Q: The target is a DUF1858 domain-containing protein from Acidobacteriota, possibly a single domain of it: MVQIKPEDLVEDVIQKYPQTVKIFMDFDFPCLICGEPVWGTIKENADRSGVTGDKFDKMMEALNKAVENE

The starting nanobody, numbered sequentially along the chain, is: QVQLVESGGGPVEAGGSLRLSCAASGRTDGIILVAWFRQAPGKEREFLSVLLWKGDNESIADSVKGRFTMSRDPAKITVYLQMNGLKPEDTAVYYCAALGLIEDRDGGRRLLTLDWGQGTQVTVSS

This is the structural model for those sequences.
């Protein structure tokens, strides 16, 4: 079951699944520790951050893997 | 914004324990989670743990699971990192960070911002 979709807001995903913070950081997406504000959907932030193609697909897989037992 | 002050670091013998504190002040009403990170010399900052402020959801990095635990004191707006079984490899500057949610002034968008503490040094000797 897919719990996290590209159209979900980043802030909602993080609030619901705090374990996703590590995943986002591992993929440099968006760079939370750089101090830049983060807004919008996962897809919008991926496009802004250059996380595209296979990297985006792998990130989405990792996110859903991290929450599959939720 | 949010001011964060870490404390409780210092020298400790291998196998020992420390409890780090992260006290938040300022505009704390927007905090949604607090996280701990560390950075050893010459290495990238490493995620350790996160605690969701409005509940007890937490996540602990596998590298320290079983040895480190988080807790909080809502009355003092303080988060703790209890570190047990310390090893020389745990030597690092430890940072807390608070993720807050605010609205963008121009679009009504909600923004996530991260505020960092100054860090506290932990040095584990053999």
């Amino acid at each position: 079951m897919v719990q996290i979709k590209p159209e979900d807001l980043v802030e909602d995903v993080i609030q619901k699944y705090p374990q996703t913070v590590k995943i986002f950081m591992d993929f440099d997406f968006p760079c939370l520790i750089c101090g830049e504000p983060v807004w919008g959907t996962i897809k919008e932030n991926a496009d802004r951050s250059g996380v595209t193609g296979d990297k985006f697909d792998k990130m989405m897989e990792a996110l859903n893997k991290a929450v599959e037992n939720e | 914004q949010v001011q964060l002050v870490e404390s409780g670091g210092g020298p400790v013998e291998a196998g020992g324990s420390l409890r780090l504190s992260c006290a938040a002040s300022g505009r704390t009403d927007g905090i949604i989670l607090v996280a701990w990170f560390r950075q050893a010399p010459g290495k990238e900052r490493e995620f350790l743990s996160v605690l969701l402020w409005k509940g007890d959801n937490e996540s602990i990095a596998d590298s320290v699971k079983g040895r480190f635990t988080m807790s909080r004191d809502p009355a003092k707006i303080t988060v703790y990192l209890q570190m047990n079984g310390l090893k020389p490899e745990d030597t690092a500057v430890y940072y807390c960070a608070a993720l807050g949610l605010i609205e963008d002034r121009d679009g009504g968008r909600r923004l996530l911002t991260l505020d960092w503490g100054q860090g506290t040094q932990v040095t584990v000797s053999s």

A: All structures and binding effects here are model predictions, and experiments might show something different.

Q: What does N57L/R109E do to the starting nanobody?

A: Predicted binding is weaker. Originally, N57 in CDR2 rests against target P18, and R109 in CDR3 against target W39. Glutamate may suit that aromatic ring less than arginine does, but the mutant has no reliable placement, so its contacts are unknown.

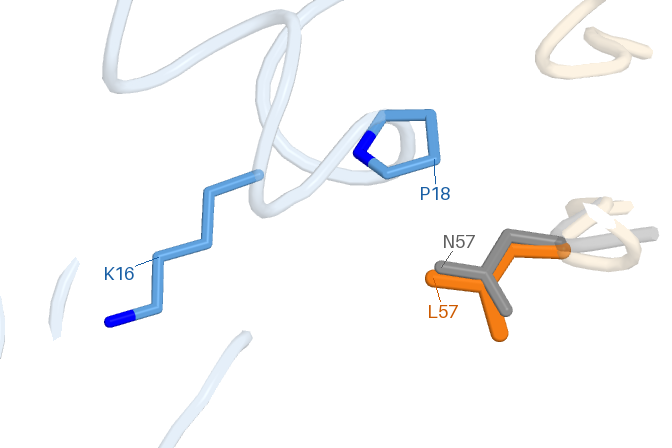
N57L is overlaid on the earlier pose near K16 and P18, with the old side chain gray, the new one orange and target residues blue. These views use one predicted model apiece and draw its polar contacts as dashes; the description keeps to bonds found in a majority of the models.

Q: And L101Q/R109V?

A: It ranks lower than the start. The mutations replace CDR3 side chains that touch target E11 and W39, respectively. The binding mode becomes uncertain, and neither change can be singled out.

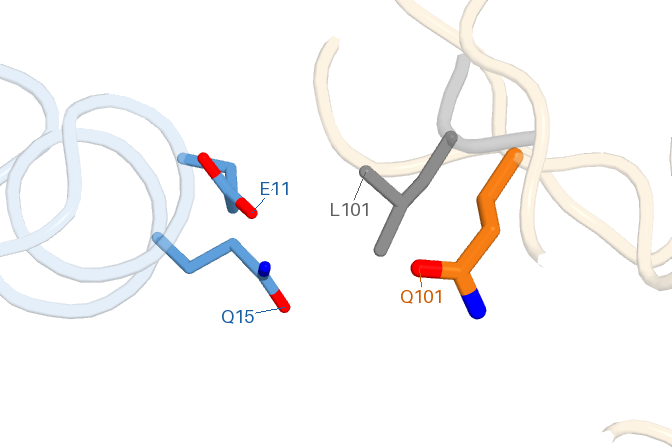
L101Q is overlaid on the earlier pose beside target E11 and Q15.

Q: How does L52R/S59T/R110M fare?

A: The calculation disfavors it and finds no dependable pose. In CDR2, L52 contacts target Q15 and P18, and S59 contacts Q19. Methionine cannot keep the salt bridge from R110 to target E11, which may contribute.

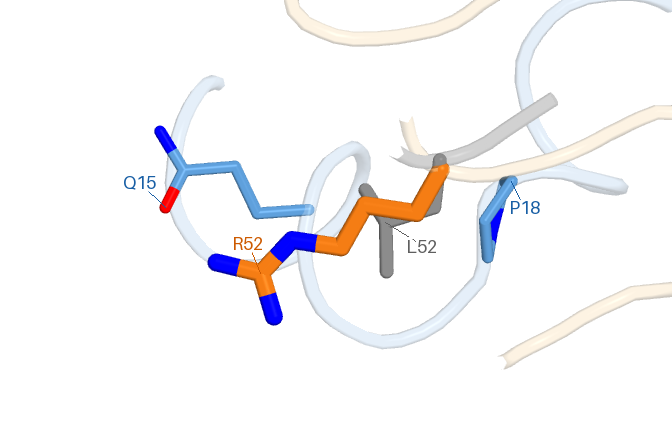
L52R is shown with target Q15 and P18.

Q: What about L33H/L52F?

A: This pair is expected to reduce affinity. L33 in CDR1 only grazes target I14 and V21. Histidine adds polarity by that hydrophobic patch, while phenylalanine adds bulk by target Q15 and P18. Either might fit poorly, though the new geometry is unresolved.

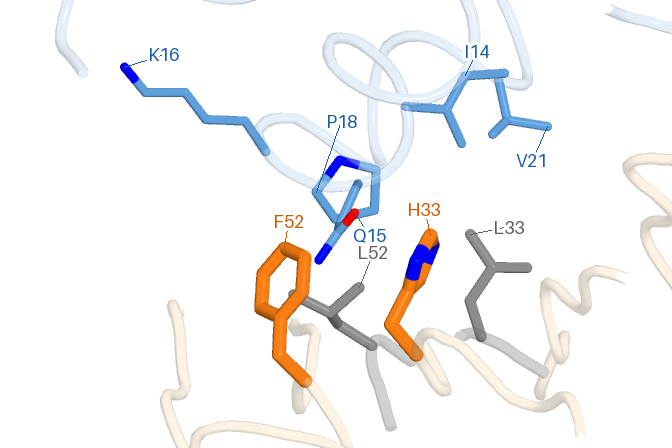
L33H and L52F appear with target I14, Q15, P18 and V21.

Q: And L52F/L101H?

A: It is predicted to be harmful. Rings replace the leucines facing target Q15, P18 and E11, and the placement is again uncertain. Both L52F mutants rank lower, hinting that bulk is unwelcome there, but each carries another mutation.

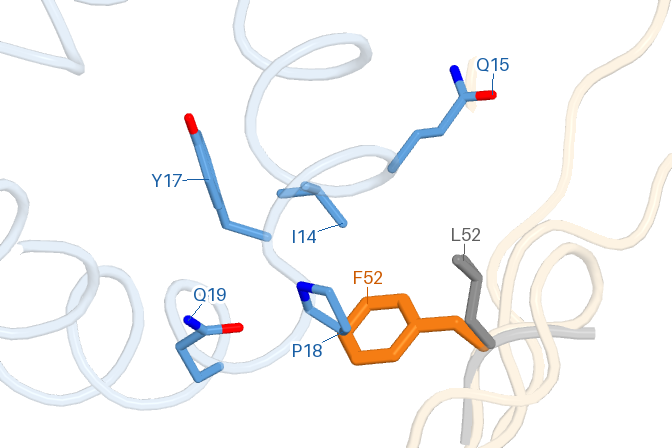
L52F is overlaid on the earlier pose near target Q15 and P18.

Q: What happens with V50N/R110N/L112A?

A: Predicted binding weakens, without a trustworthy pose. V50N puts a polar group by target P18, and R110N removes the charge paired with target E11. L112 contacts target V10, E11 and V38; alanine could keep its backbone hydrogen bond to V38 but would cover less surface.

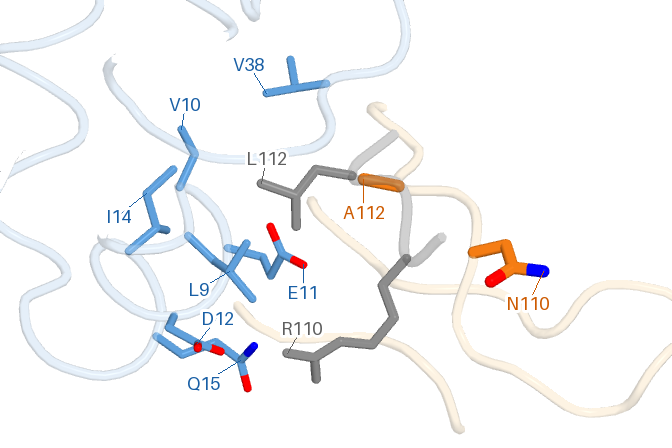
L112A and R110N are overlaid on the earlier pose near target V10, E11 and V38.

Q: What about L52N/L114S?

A: It ranks higher and becomes the best design so far. N52 only brushes target Q15, and S114 gives up leucine's contact with target L32. The nanobody shifts: R110 loses its salt bridge, while L111 trades target P37 for E11 and V38, hydrogen bonding to the V38 backbone. The smaller polar residues may permit a better seating of CDR3.

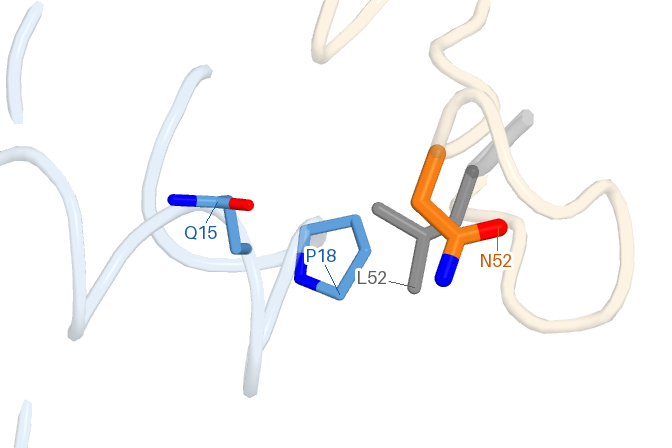
L52N is shown beside target Q15 and P18.

Q: Building on that, what does N57T/L111I do?

A: It is disfavored, with no clear pose. In the best design so far, N57 hydrogen bonds to the backbone of target K16, and L111 lies against target E11, I14 and V38. Both replacements branch close to the backbone, which might disturb these fits.

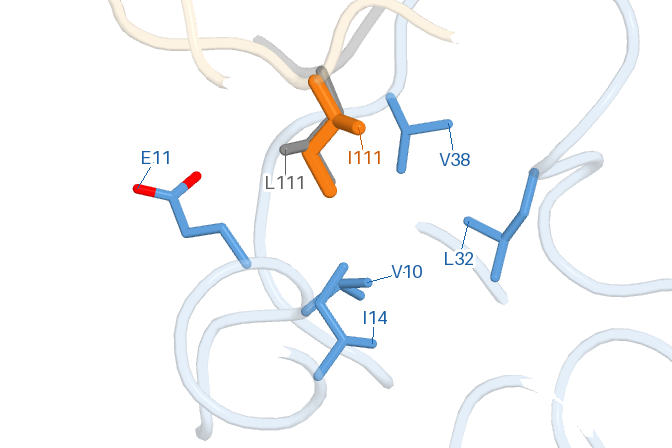
L111I is shown among target E11, I14 and V38.

Q: And I32G/L101K?

A: Predicted binding is far weaker. Glycine removes the CDR1 side chain covering target I14 and Q15, and may loosen the loop. Lysine could in principle pair with target E11, but the pose is too uncertain to tell.

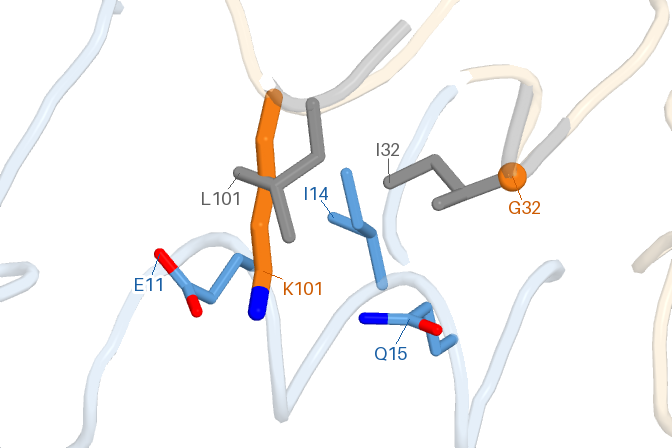
I32G and L101K are overlaid on the earlier pose near target E11, I14 and Q15.

Q: How about L101R/T113W?

A: These mutations are expected to enhance affinity, and both are kept. Where leucine merely touched target E11, R101 forms a salt bridge. T113 touched target I33 and hydrogen bonded to the L32 backbone; W113 spreads across target V21, M25 and L32. Framework F37 and W116 also reach that leucine. Charge pairing and hydrophobic burial are both plausible causes.

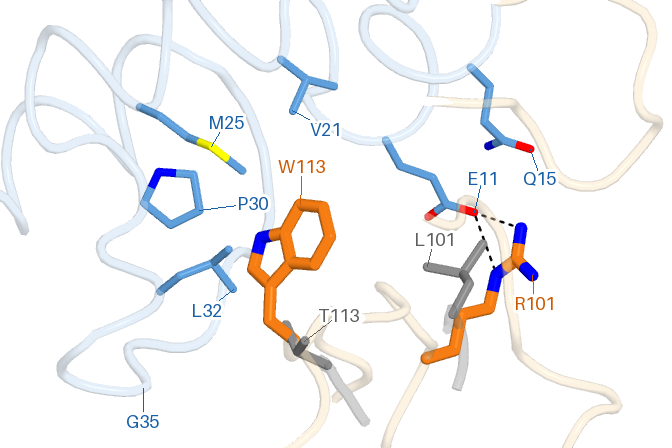
L101R and T113W appear with target E11, V21, M25 and L32.

Q: What does E58T/G107L add?

A: It ranks lower than the best design so far. Position 58 skims target P18 either way, and 107 stays off the interface. The pose shifts, restoring the salt bridge from R110 to target E11 but losing N57's hydrogen bond to target K16. The effect seems indirect.

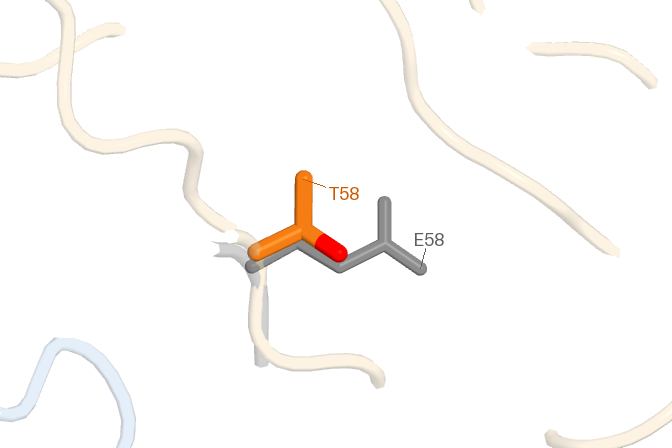
E58T is shown with no target residue close enough to draw.

Q: And G30S/G55T/D56G?

A: The calculation favors this mutant, making it the best design so far. None of these CDR1 and CDR2 positions holds a lasting target contact, before or after. N57 even loses its hold on target K16 and P18, and W113 leaves target V21, so contacts do not explain the gain.

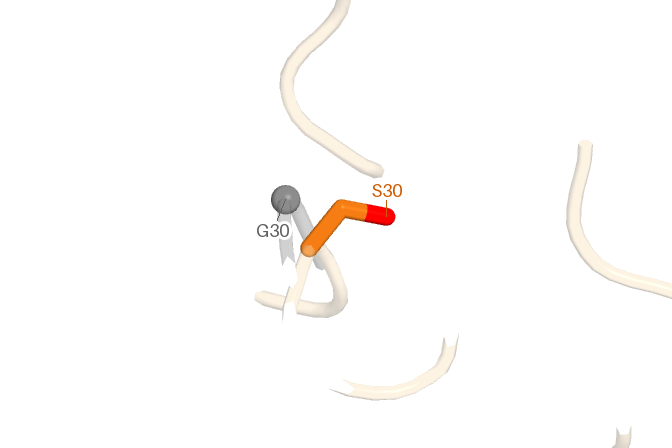
G30S is shown with no target residue within drawing range.

Q: What about I102R/L111V?

A: It ranks far lower. Position 102 stays clear of the target. V111 touches target P37, lacking leucine's contact with E11 and backbone hydrogen bond to V38. R110 also leaves target W39, and W113 leaves M25, suggesting that CDR3's grip loosens more widely.

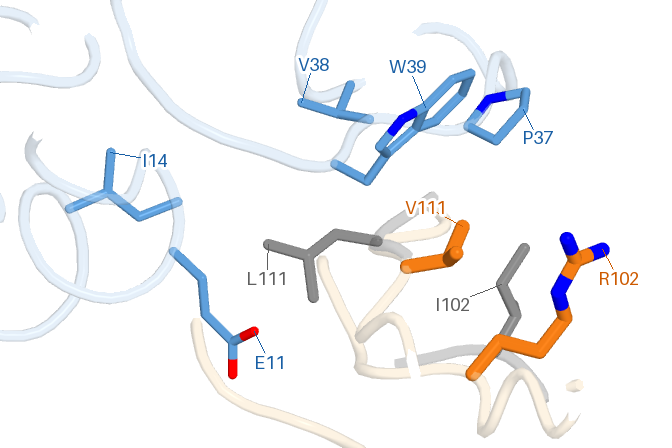
I102R and L111V appear with target E11, P37, V38 and W39.

Q: How does N57M/S59I/W113Y compare?

A: It is expected to reduce affinity greatly. M57 leans more firmly on target P18, and I59 keeps serine's partners, P18 and Q19. As the pose shifts, Y113 lands on target P37, away from tryptophan's M25 and L32, and R110 loses target P37 and W39. These losses may outweigh the new contacts.

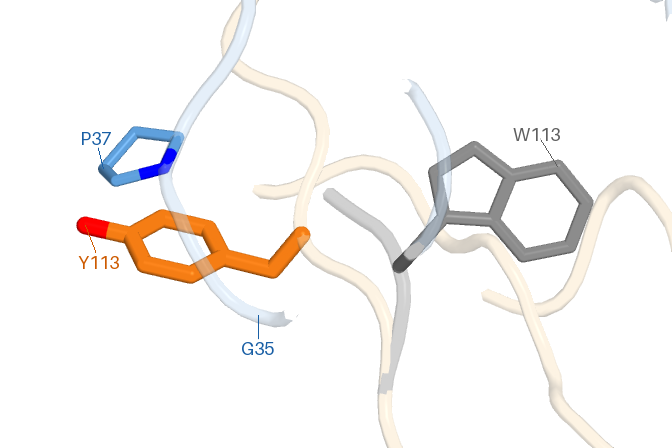
W113Y is shown near target G35 and P37, with the old binder overlaid on the new pose.

Q: And I32V/L111N?

A: Predicted binding is much weaker, and the placement is unreliable. Valine shortens the side chain touching target Q15. Asparagine makes position 111 polar, possibly unsettling the residue that contacts target E11 and bonds to the V38 backbone.

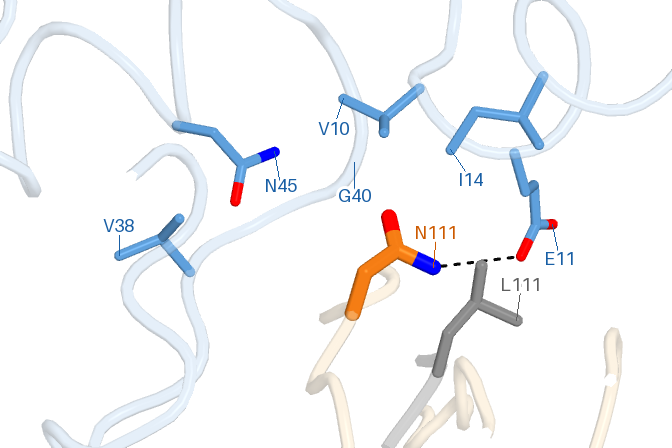
L111N is shown near target E11, I14 and V38.

Q: What about L111H/W113M?

A: It is predicted to be harmless, ranking about the same, and is not kept. In a shifted pose, H111 moves from target E11 and V38 to P37 and W39, and M113 from target M25 and L32 to G35 and P37. R109 gains a salt bridge to target E44, so the new contacts may offset the old.

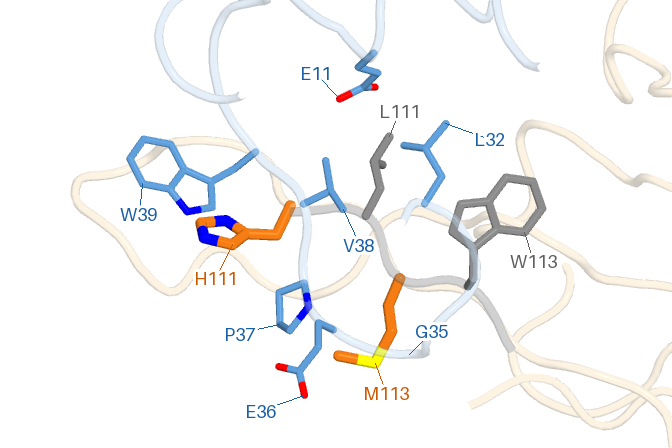
L111H and W113M appear with target G35, P37 and W39.

Q: What does R109A/L111F/L112H do?

A: The calculation strongly disfavors it. Position 109 had only glancing contacts, F111 keeps the backbone bond to target V38, and H112 hydrogen bonds to the backbone of target G35, which leucine only touched. However, F47 and W113 both lose target M25, a possible reason for the drop.

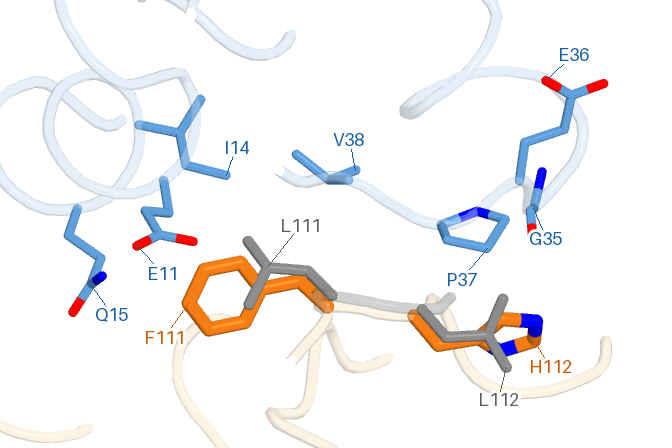
L111F and L112H are shown with target E11, G35 and V38.

Q: And V34F/R110Y?

A: Predicted binding is stronger, and both are kept. Position 34 in CDR1 has no persistent target contact either way. Y110 keeps arginine's partners, target P37 and W39, whose rings may suit an aromatic neighbor, and L111 gains contact with target V38. Either mutation could be responsible.

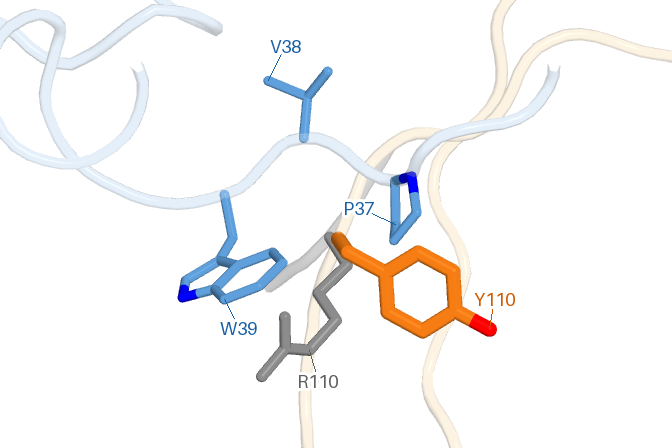
R110Y is shown beside target P37, V38 and W39.

Q: Which design is best overall?

A: The one carrying G30S/V34F/L52N/G55T/D56G/L101R/R110Y/T113W/L114S ranks far above the start, with a confidently predicted interface: QVQLVESGGGPVEAGGSLRLSCAASGRTDSIILFAWFRQAPGKEREFLSVLNWKTGNESIADSVKGRFTMSRDPAKITVYLQMNGLKPEDTAVYYCAALGRIEDRDGGRYLLWSDWGQGTQVTVSS

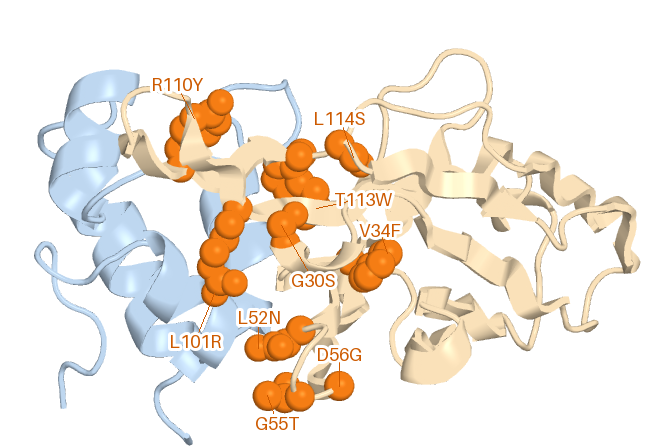
The final complex shows the target in pale blue, the binder in pale orange and side chains changed from the start as orange spheres.

Q: What does this target want from a binder?

A: The predictions favor a CDR3 with arginine at 101 for target E11 and Q15, tyrosine at 110 against target P37 and W39, leucine at 111 bonding backbone to backbone with target V38, and tryptophan at 113 over target M25, L32 and I33.

Around it, they favor hydrophobic I32, L33, V50, F37 and F47 along the target's helical surface from I14 to M25, with polar N52 bonding to the backbone of target Q15.

They disfavor mutants that shrink position 32, enlarge 52 or put valine, isoleucine, asparagine or phenylalanine at 111. Losing contact with target M25 often accompanies a lower rank, though L111H/W113M tolerates it. Every mutant combines changes, so these preferences are inferences.